# Designing a minibinder against a DUF4276 family protein

The target was a DUF4276 family protein.

Target sequence: MGYKALYIWVEGDNDLRFFENILKPLFEKKYNYVQIRKYKEKMKKEKIDNFLEGIKAKGDSYIFVGDINTHPCATAKKQELKRTYKKVDENRIVVVKKEIESWYLAGLDKKSSENLGARYLNDTDNIIKEQFNSMMPRKFDSRMDFMTEILKFFSIDIAKQKNESFKYFIEKYDC

Starting binder sequence: QRQQIQQFVQRLYQQLRRFIRRRRGRRNRDDEFAIKLLKRLLRALEDGDDDEDDFIFFFRFFMFLINKNPELARFFQQQQ

This is the structural model for those sequences.
Amino acid sequence: MGYKALYIWVEGDNDLRFFENILKPLFEKKYNYVQIRKYKEKMKKEKIDNFLEGIKAKGDSYIFVGDINTHPCATAKKQELKRTYKKVDENRIVVVKKEIESWYLAGLDKKSSENLGARYLNDTDNIIKEQFNSMMPRKFDSRMDFMTEILKFFSIDIAKQKNESFKYFIEKYDC
Amino acid sequence: QRQQIQQFVQRLYQQLRRFIRRRRGRRNRDDEFAIKLLKRLLRALEDGDDDEDDFIFFFRFFMFLINKNPELARFFQQQQ
């Protein structure tokens, strides 16, 4: 059996927690080794390129994840990432719409939202960090505490119904 | 110990560049990446900013390239 590794590159800590808790276990069914890595805050762009080049040279796999934020479309975000990271392949880029917070909220059904004291949302495609912050129940001391609790209630099937970029990710990688 | 590793990697980097330069054929992708990896390892040792796990990761990539390419493997063997 050949050893196969998958490296999922994400923007920051909130993305890392989401992928490690929700998605990494699904990929561990297909890959011998799965690692989630941050690329935006602590590593120089050249170092990221060297990682990607080495991953490809070894025949391993990667996914490179970025938030669309204020870009007008996924293609525009992908072009920005390609300009920044010269070794990234466009077909390995996944764009989160709008920010990772929207993927967190997408996993809450009505019962889970009530349990957390959070407003139920039918659709999270347009949720950004500011709206997430305004929705945080007062009983949570911090944004991280609320996000951690969301992950405990998170439903992949519900999230696919509420967020199109999450649905696209799940279907593309056959999670 | 760090100084000894740094001197070894620096010598290896210089010798690899000389070895590839002396070859008359065009440098391939593995040659270019091997040089790039050694340069990265040197910078990590000089700066001290790299995570030890990242250093090991890039060193393992360098070894993978060396073992994959017979000419590079032979070069590396001569450096002991």
């Amino acid at each position: 059996m050949g050893y196969k590794a998958l490296y999922i590159w994400v923007e920051g800590d909130n993305d890392l927690r989401f992928f490690e808790n929700i998605l990494k276990p699904l990929f561990e069914k297909k890959y011998n080794y799965v690692q989630i890595r941050k690329y935006k805050e602590k590593m120089k762009k050249e170092k990221i390129d060297n990682f990607l080049e080495g991953i490809k040279a070894k025949g391993d796999s990667y996914i490179f994840v970025g938030d669309i934020n204020t870009h007008p479309c996924a293609t525009a975000k992908k072009q920005e990432l390609k300009r920044t990271y010269k070794k990234v392949d466009e077909n390995r880029i996944v764009v989160v719409k709008k920010e990772i917070e929207s993927w967190y909220l997408a996993g809450l059904d009505k019962k889970s939202s009530e349990n957390l004291g959070a407003r139920y949302l039918n659709d999270t495609d347009n949720i950004i960090k500011e709206q997430f912050n305004s929705m945080m129940p007062r009983k949570f001391d911090s944004r991280m505490d609320f996000m951690t609790e969301i992950l405990k209630f998170f439903s992949i099937d519900i999230a696919k119904q509420k967020n199109e970029s999450f649905k696209y990710f799940i279907e593309k990688y056959d999670c | 110990q760090r100084q000894q590793i740094q001197q070894f990697v620096q010598r290896l980097y210089q010798q690899l560049r000389r070895f590839i330069r002396r070859r008359r054929g065009r440098r391939n992708r593995d040659d270019e990446f091997a040089i790039k990896l050694l340069k990265r390892l040197l910078r990590a040792l000089e700066d001290g900013d790299d995570d030890e796990d990242d250093f090991i990761f890039f060193f393992r990539f360098f070894m993978f390239l060396i073992n994959k390419n017979p000419e590079l493997a032979r070069f590396f063997q001569q450096q002991q």

Nothing here was measured: every structure and every effect on binding is a prediction.

## 1. F33Y, R40K, D50W and F64M

The first variant combined F33Y, R40K, D50W and F64M. It was predicted to bind more weakly than the reference, the best design so far, which at this point was the starting binder.

In the reference, binder Phe33 in helix 2 lay against target Glu53, Gly54 and Ala57, while binder Arg40 rested on target Lys47 and Asn50. Binder Asp50, in a loop, formed a salt bridge with that lysine, and Phe64 in helix 3 covered target Lys58. Tryptophan cannot replace the aspartate's charge, which may have mattered. However, the variant could not be placed reliably on the target, and the four effects could not be separated.

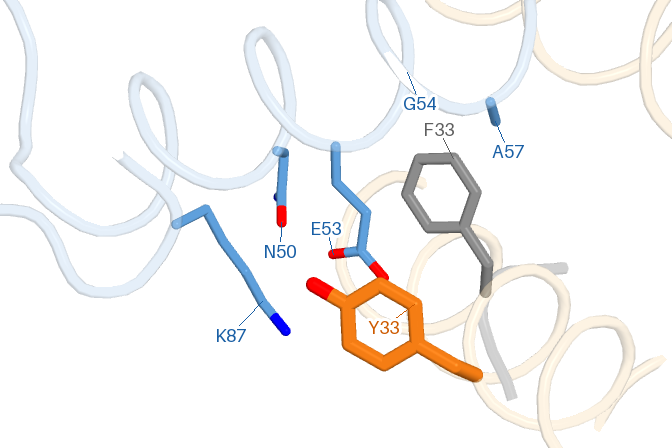
F33Y near target Glu53, Gly54 and Ala57, overlaid on the earlier design's pose, with the old side chain gray, the new one orange and target residues blue. Dashes in these pictures mark polar contacts in a single prediction; a bond that most other predictions lack is treated as absent in the text.

## 2. R40G

R40G alone rendered the binder less potent in the prediction, with no dependable binding pose.

Glycine removed a positive charge close to target Lys47, which might seem helpful. It also removed the long side chain that lay against target Lys47 and Asn50, and glycine tends to destabilize helices. In this sequence background, those costs may have outweighed any relief from repulsion.

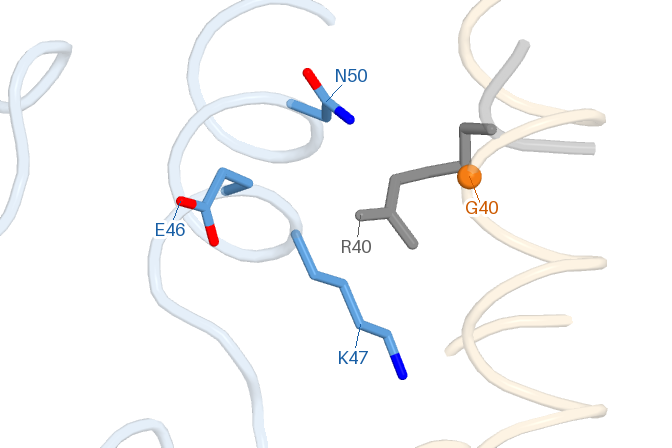
R40G beside target Glu46, Lys47 and Asn50.

## 3. K36H, R40Q, R43L and D51E

With K36H, R40Q, R43L and D51E, predicted binding got much worse.

Along the binder's helix 2, Lys36 had formed a salt bridge with target Glu53, and Arg43 another with target Glu46. Histidine is usually neutral and leucine is uncharged, so neither was likely to preserve those pairings. Glutamine also removed the charge at binder position 40, while D51E lengthened a loop residue that had only grazed target Lys47. The lost salt bridges offered a plausible explanation, though the variant's placement was too uncertain to check it.

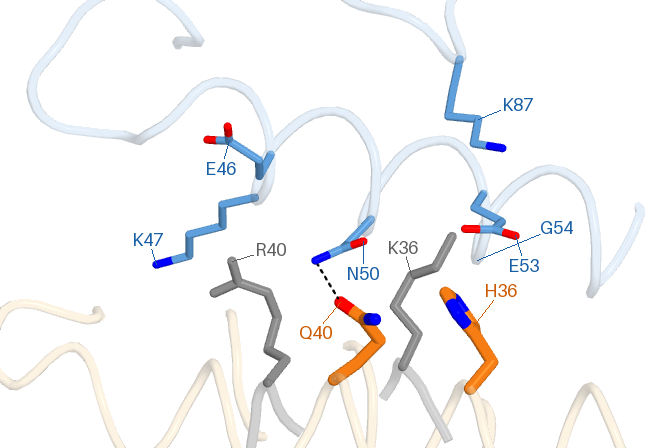
R40Q and K36H with target Glu46, Lys47, Asn50 and Glu53.

## 4. D54I

Given D54I, the binder was expected to bind the target far worse.

Binder Asp54, in helix 3, had bridged target Arg37 and Lys47 while touching target Phe51. Isoleucine could in principle pack against the aromatic ring, but offered nothing to the positive charges, and no clear pose emerged. As a single edit, this was good evidence that the site favored aspartate over a hydrophobic group, probably for its charge.

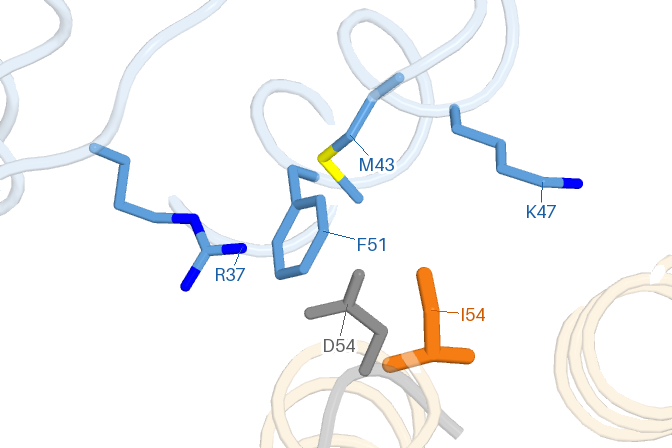
D54I among target Arg37, Met43, Lys47 and Phe51.

## 5. D54S and F57H

Compared with the reference, the variant with D54S and F57H ranked far lower for predicted binding.

Serine kept binder position 54 polar but gave up the charge that had paired with target Arg37 and Lys47. One helical turn away, binder Phe57 had nestled against target Tyr7 and Phe51, and histidine offered that aromatic patch a smaller, more polar ring. Either edit could have contributed, and the modelled complex was too uncertain to show new contacts.

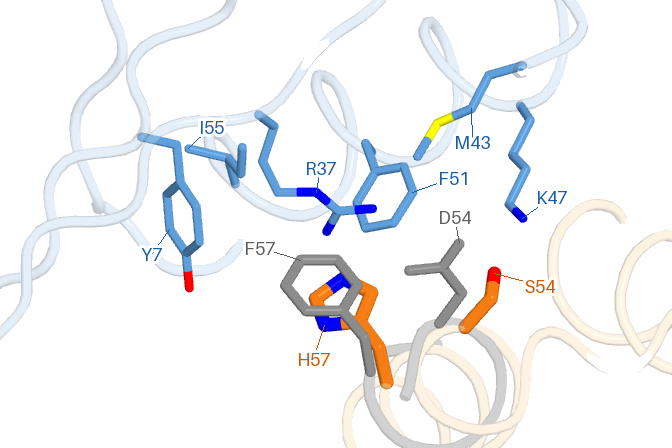
F57H and D54S near target Tyr7, Arg37, Lys47 and Phe51, superimposed on the earlier design's pose.

## 6. F57L and F61M

The next variant carried F57L and F61M. It was computed to bind much more weakly than the reference and had no well-defined pose.

Binder Phe57 had met target Tyr7 and Phe51, and binder Phe61 had covered target Gly54, Ile55 and Lys58. Both replacements were hydrophobic, so hydrophobicity alone appeared insufficient. A broad, flat ring was probably needed at one or both of these helix 3 positions.

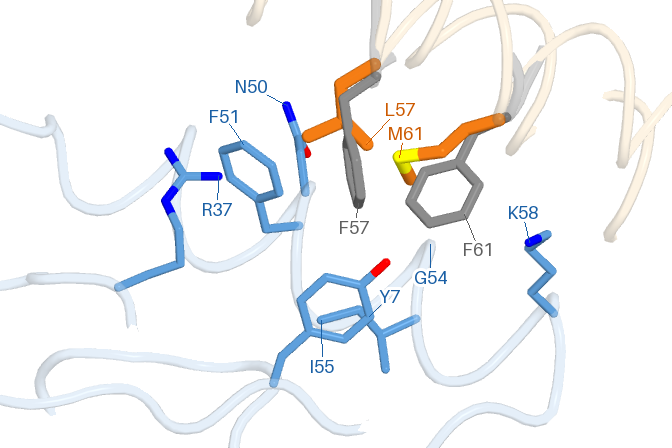
F61M and F57L, laid onto the earlier design's pose, with target Tyr7, Phe51, Gly54, Ile55 and Lys58.

## 7. F57D and F58Y

F57D and F58Y together lowered the binder's predicted potency.

Aspartate put a charge where binder Phe57 had faced target Tyr7 and Phe51, a likely penalty because burying a charge is costly. Binder Phe58 had contacted target Lys47, Asn50 and Phe51, and tyrosine kept its ring while adding a hydroxyl. With no trustworthy pose, the tyrosine's own effect remained unknown.

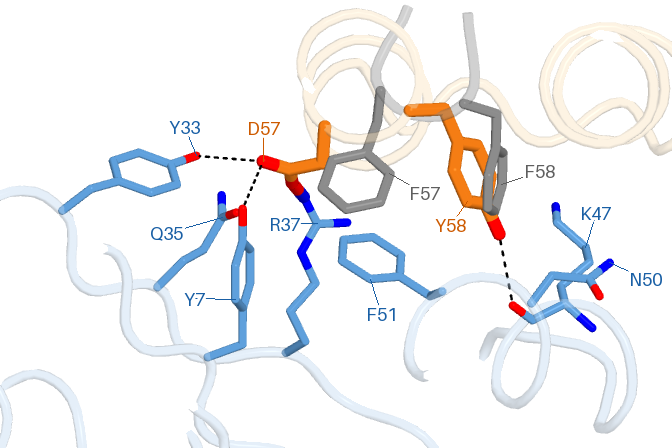
F57D and F58Y with target Tyr7, Lys47, Asn50 and Phe51.

## 8. A44D

When it came to A44D, predicted binding got better, and this variant became the reference.

Binder Ala44, in helix 2, had made no consistent contact with the target. Aspartate formed a salt bridge with target Lys47, and binder Arg40 gained a hydrogen bond to target Asn50. The edit apparently helped by turning an unused position into another acidic partner for the lysine.

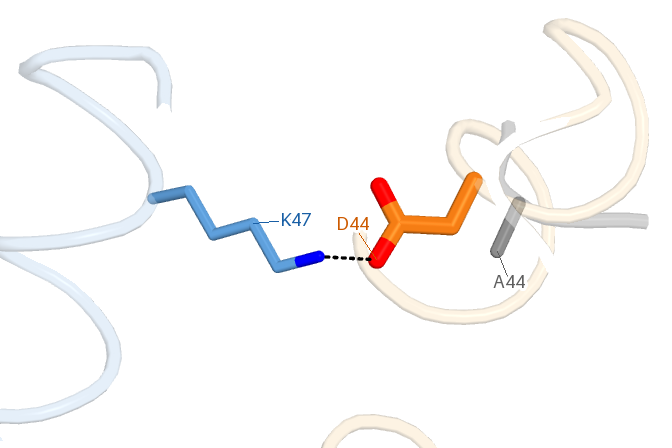
A44D beside target Lys47.

## 9. F33Q, K36R, L37F and D53Q

Given F33Q, K36R, L37F and D53Q, the binder was expected to bind better, and all four edits were carried forward.

Binder Gln33 still touched target Glu53 but lost the phenylalanine's contacts with target Gly54 and Ala57. Binder Phe37 reached target Glu53 and Gly54, where leucine had made no stable contact, so aromatic coverage effectively moved one turn along helix 2. Binder Arg36 kept the salt bridge to target Glu53 and also packed against it. In helix 3, binder Gln53 just brushed target Gln35. Better packing around the glutamate may explain the gain, but no single edit could be credited.

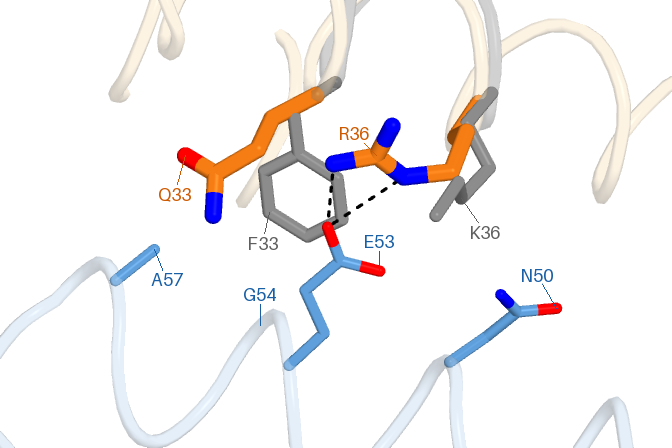
F33Q and K36R near target Asn50, Glu53, Gly54 and Ala57.

## 10. R40G and F58Y

Benchmarked against the reference, the variant with R40G and F58Y ranked far higher for predicted binding and replaced it.

Binder Arg40 had by now paired with target Glu46, leaned on Lys47 and hydrogen-bonded to Asn50, whereas glycine made only faint contact with Asn50. Binder Tyr58 retained the packing on target Phe51 but not on Lys47 or Asn50. Binder Gln33 picked up target Lys56 and Ala57, while binder Asp44 lost its salt bridge to target Lys47.

These contacts did not explain so large a gain. Both edits had appeared in variants predicted to be weaker, R40G by itself, so the glycine's effect probably depended on the tyrosine or on the edits adopted since.

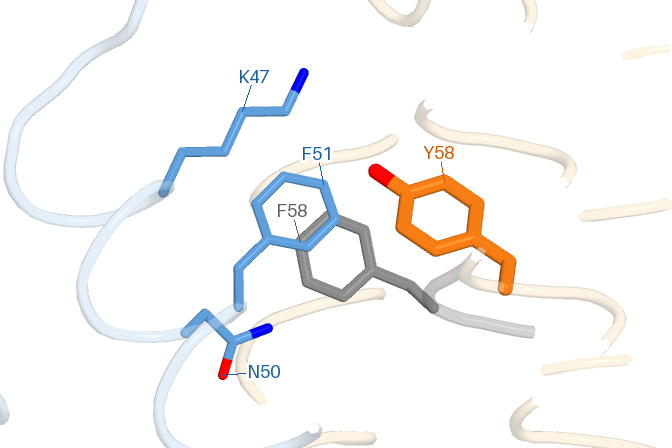
F58Y beside target Lys47, Asn50 and Phe51.

## 11. R43Q, D47E, D51N and F57V

R43Q, D47E, D51N and F57V were evaluated together. This binder was predicted to bind far more weakly than the reference, and its position on the target was unresolved.

Binder Arg43 had hydrogen-bonded to the backbone of target Glu46. Binder Asp47 and Asp51 had formed salt bridges with target Lys44 and Arg37, respectively. The edits shortened the arginine, lengthened one acid and neutralized the other. Valine was also probably too small to replace binder Phe57 across target Tyr7, Phe51, Gly54 and Ile55, although its share of the loss was not isolated.

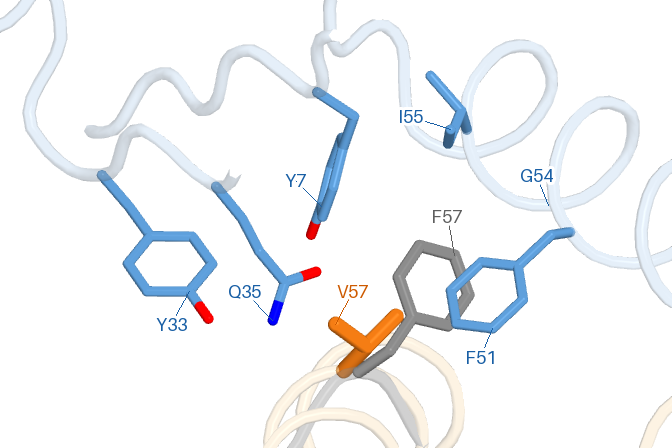
F57V facing target Tyr7, Phe51, Gly54 and Ile55.

## 12. D30R and R60M

D30R and R60M rendered the binder much less potent in the prediction.

Binder Asp30, in helix 2, had skimmed target Ala57, and arginine found no lasting contact. In helix 3, binder Arg60 had rested on target Tyr33, close to the like charge of target Lys58. Methionine removed that repulsion and packed on target Tyr3 as well as Tyr33, which looked attractive locally. However, binder Arg43 lost its hold on target Glu46, and binder Arg36 its packing on target Glu53. Losses along helix 2 may have outweighed the local gain.

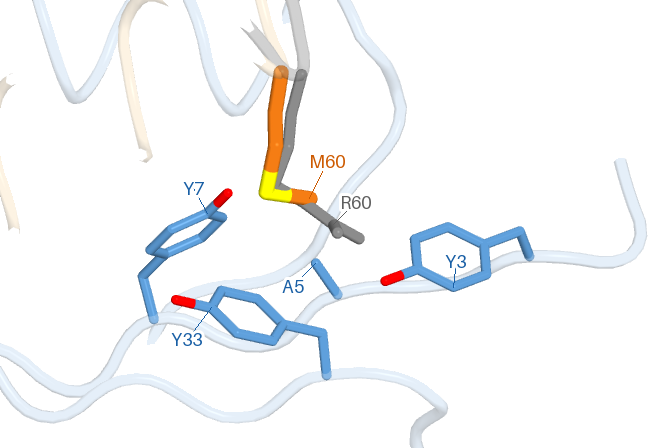
R60M with target Tyr3, Ala5, Tyr7 and Tyr33.

## 13. D50V and R60M

With D50V and R60M, predicted binding got worse.

Valine gave up binder Asp50's salt bridge and scarcely reached target Lys47. New hydrogen bonds appeared, a backbone one between binder Asp49 and target Lys47, and another between binder Gln53 and target Arg37. Binder Met60 again met target Tyr3 and Tyr33, and the same contacts of binder Arg36 and Arg43 disappeared. That repetition pointed toward R60M as a liability, though it was never tested alone.

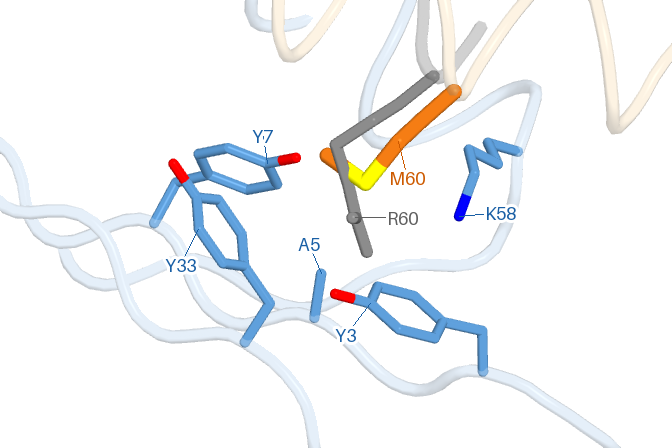
R60M near target Tyr3, Tyr33 and Lys58.

## 14. D30R and I35A

Given D30R and I35A, the binder was expected to bind better, and this variant became the reference.

Binder Arg30 lightly touched target Lys56, Ala57, Lys58 and Gly59, where aspartate had grazed only Ala57. Neither isoleucine nor alanine at binder position 35 engaged the target, and binder Gln33 lost a hydrogen bond to target Glu53. The contacts gave no clear reason for the improvement, though alanine may have stabilized helix 2. The result did show that D30R was tolerated, adding to the suspicion of R60M in variant 12.

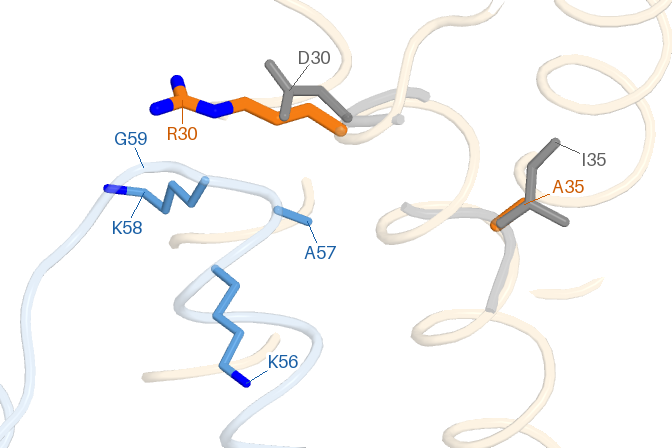
D30R and I35A, with target Lys56, Ala57, Lys58 and Gly59.

## 15. R36D and L41F

Set against the reference, the variant with R36D and L41F ranked far lower for predicted binding.

Binder Arg36 had packed against target Glu53 and formed a salt bridge with it, despite the nearby target Lys87. Aspartate put a negative charge beside the glutamate instead. Binder Phe41 made only marginal contact with target Asn50, as leucine had, and binder Arg43 let go of target Glu46. The charge reversal was the likelier cause, though it was not isolated.

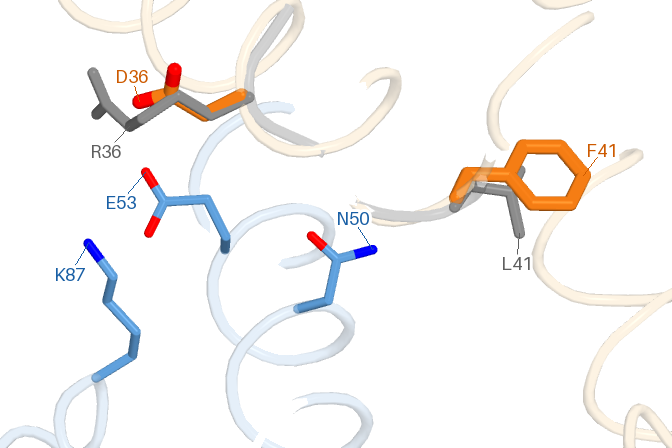
R36D and L41F with target Asn50, Glu53 and Lys87.

## 16. D47N and F61L

D47N and F61L were evaluated as a pair. This binder was computed to bind much more weakly than the reference, with no reliable pose.

Asparagine removed the charge through which binder Asp47 had paired with target Lys44. Leucine replaced the binder's Phe61 ring, which had spread across target Gly54, Ala57 and Lys58. Each edit was modest in shape or character, yet either could have weakened a useful contact.

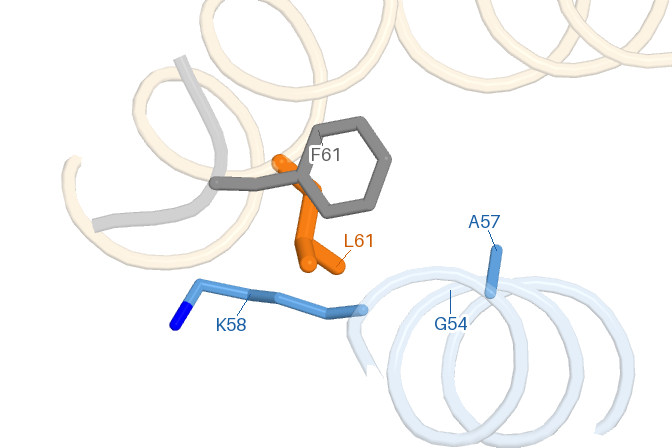
F61L beside target Gly54, Ala57 and Lys58.

## What this target wants from a binder

Variant 14 was the best design overall. It carried D30R, F33Q, I35A, K36R, L37F, R40G, A44D, D53Q and F58Y, and was predicted to bind far better than the starting binder, with a confidently modelled interface.

Final binder sequence: QRQQIQQFVQRLYQQLRRFIRRRRGRRNRRDEQAARFLKGLLRDLEDGDDDEQDFIFYFRFFMFLINKNPELARFFQQQQ

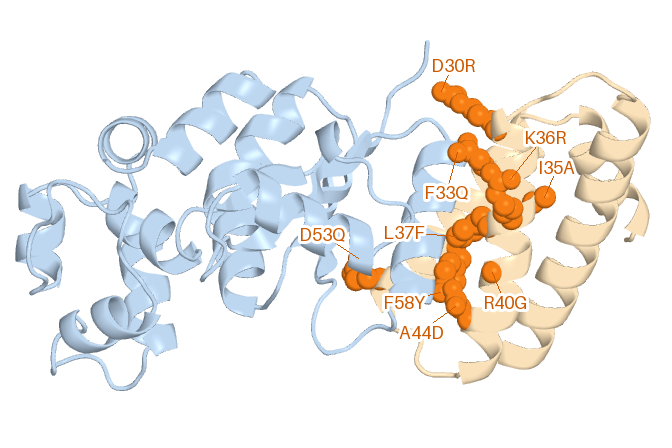
The whole final complex, with the target pale blue, the binder pale orange and side chains that differ from the start as orange spheres.

The predictions favored aromatic rings over the target's Tyr7 and its helical face from Phe51 to Lys58. Binder Phe57, Tyr58, Phe61 and Phe64 supplied these from helix 3, joined by Phe37 from helix 2. Every variant that replaced Phe57 or Phe61 fared worse, although always alongside other edits.

Around these rings, the predictions favored matched charges. The target's Arg37, Lys44 and Lys47 suited acidic partners, above all binder Asp54, supported by Asp47, Asp49 and Asp50. Binder Asp44 helped when introduced and finally lay against target Lys47 while hydrogen-bonding to Asn50. Target Glu53 and Glu46 suited long basic side chains, here binder Arg36 and Arg43.

The predictions argued against neutralizing binder position 54, putting an acid at 36, using smaller or polar residues at 57 and 61, or trading Arg60 for methionine. They favored glycine at binder position 40 only in the later background with Tyr58, so that edit should be judged together with its neighbors.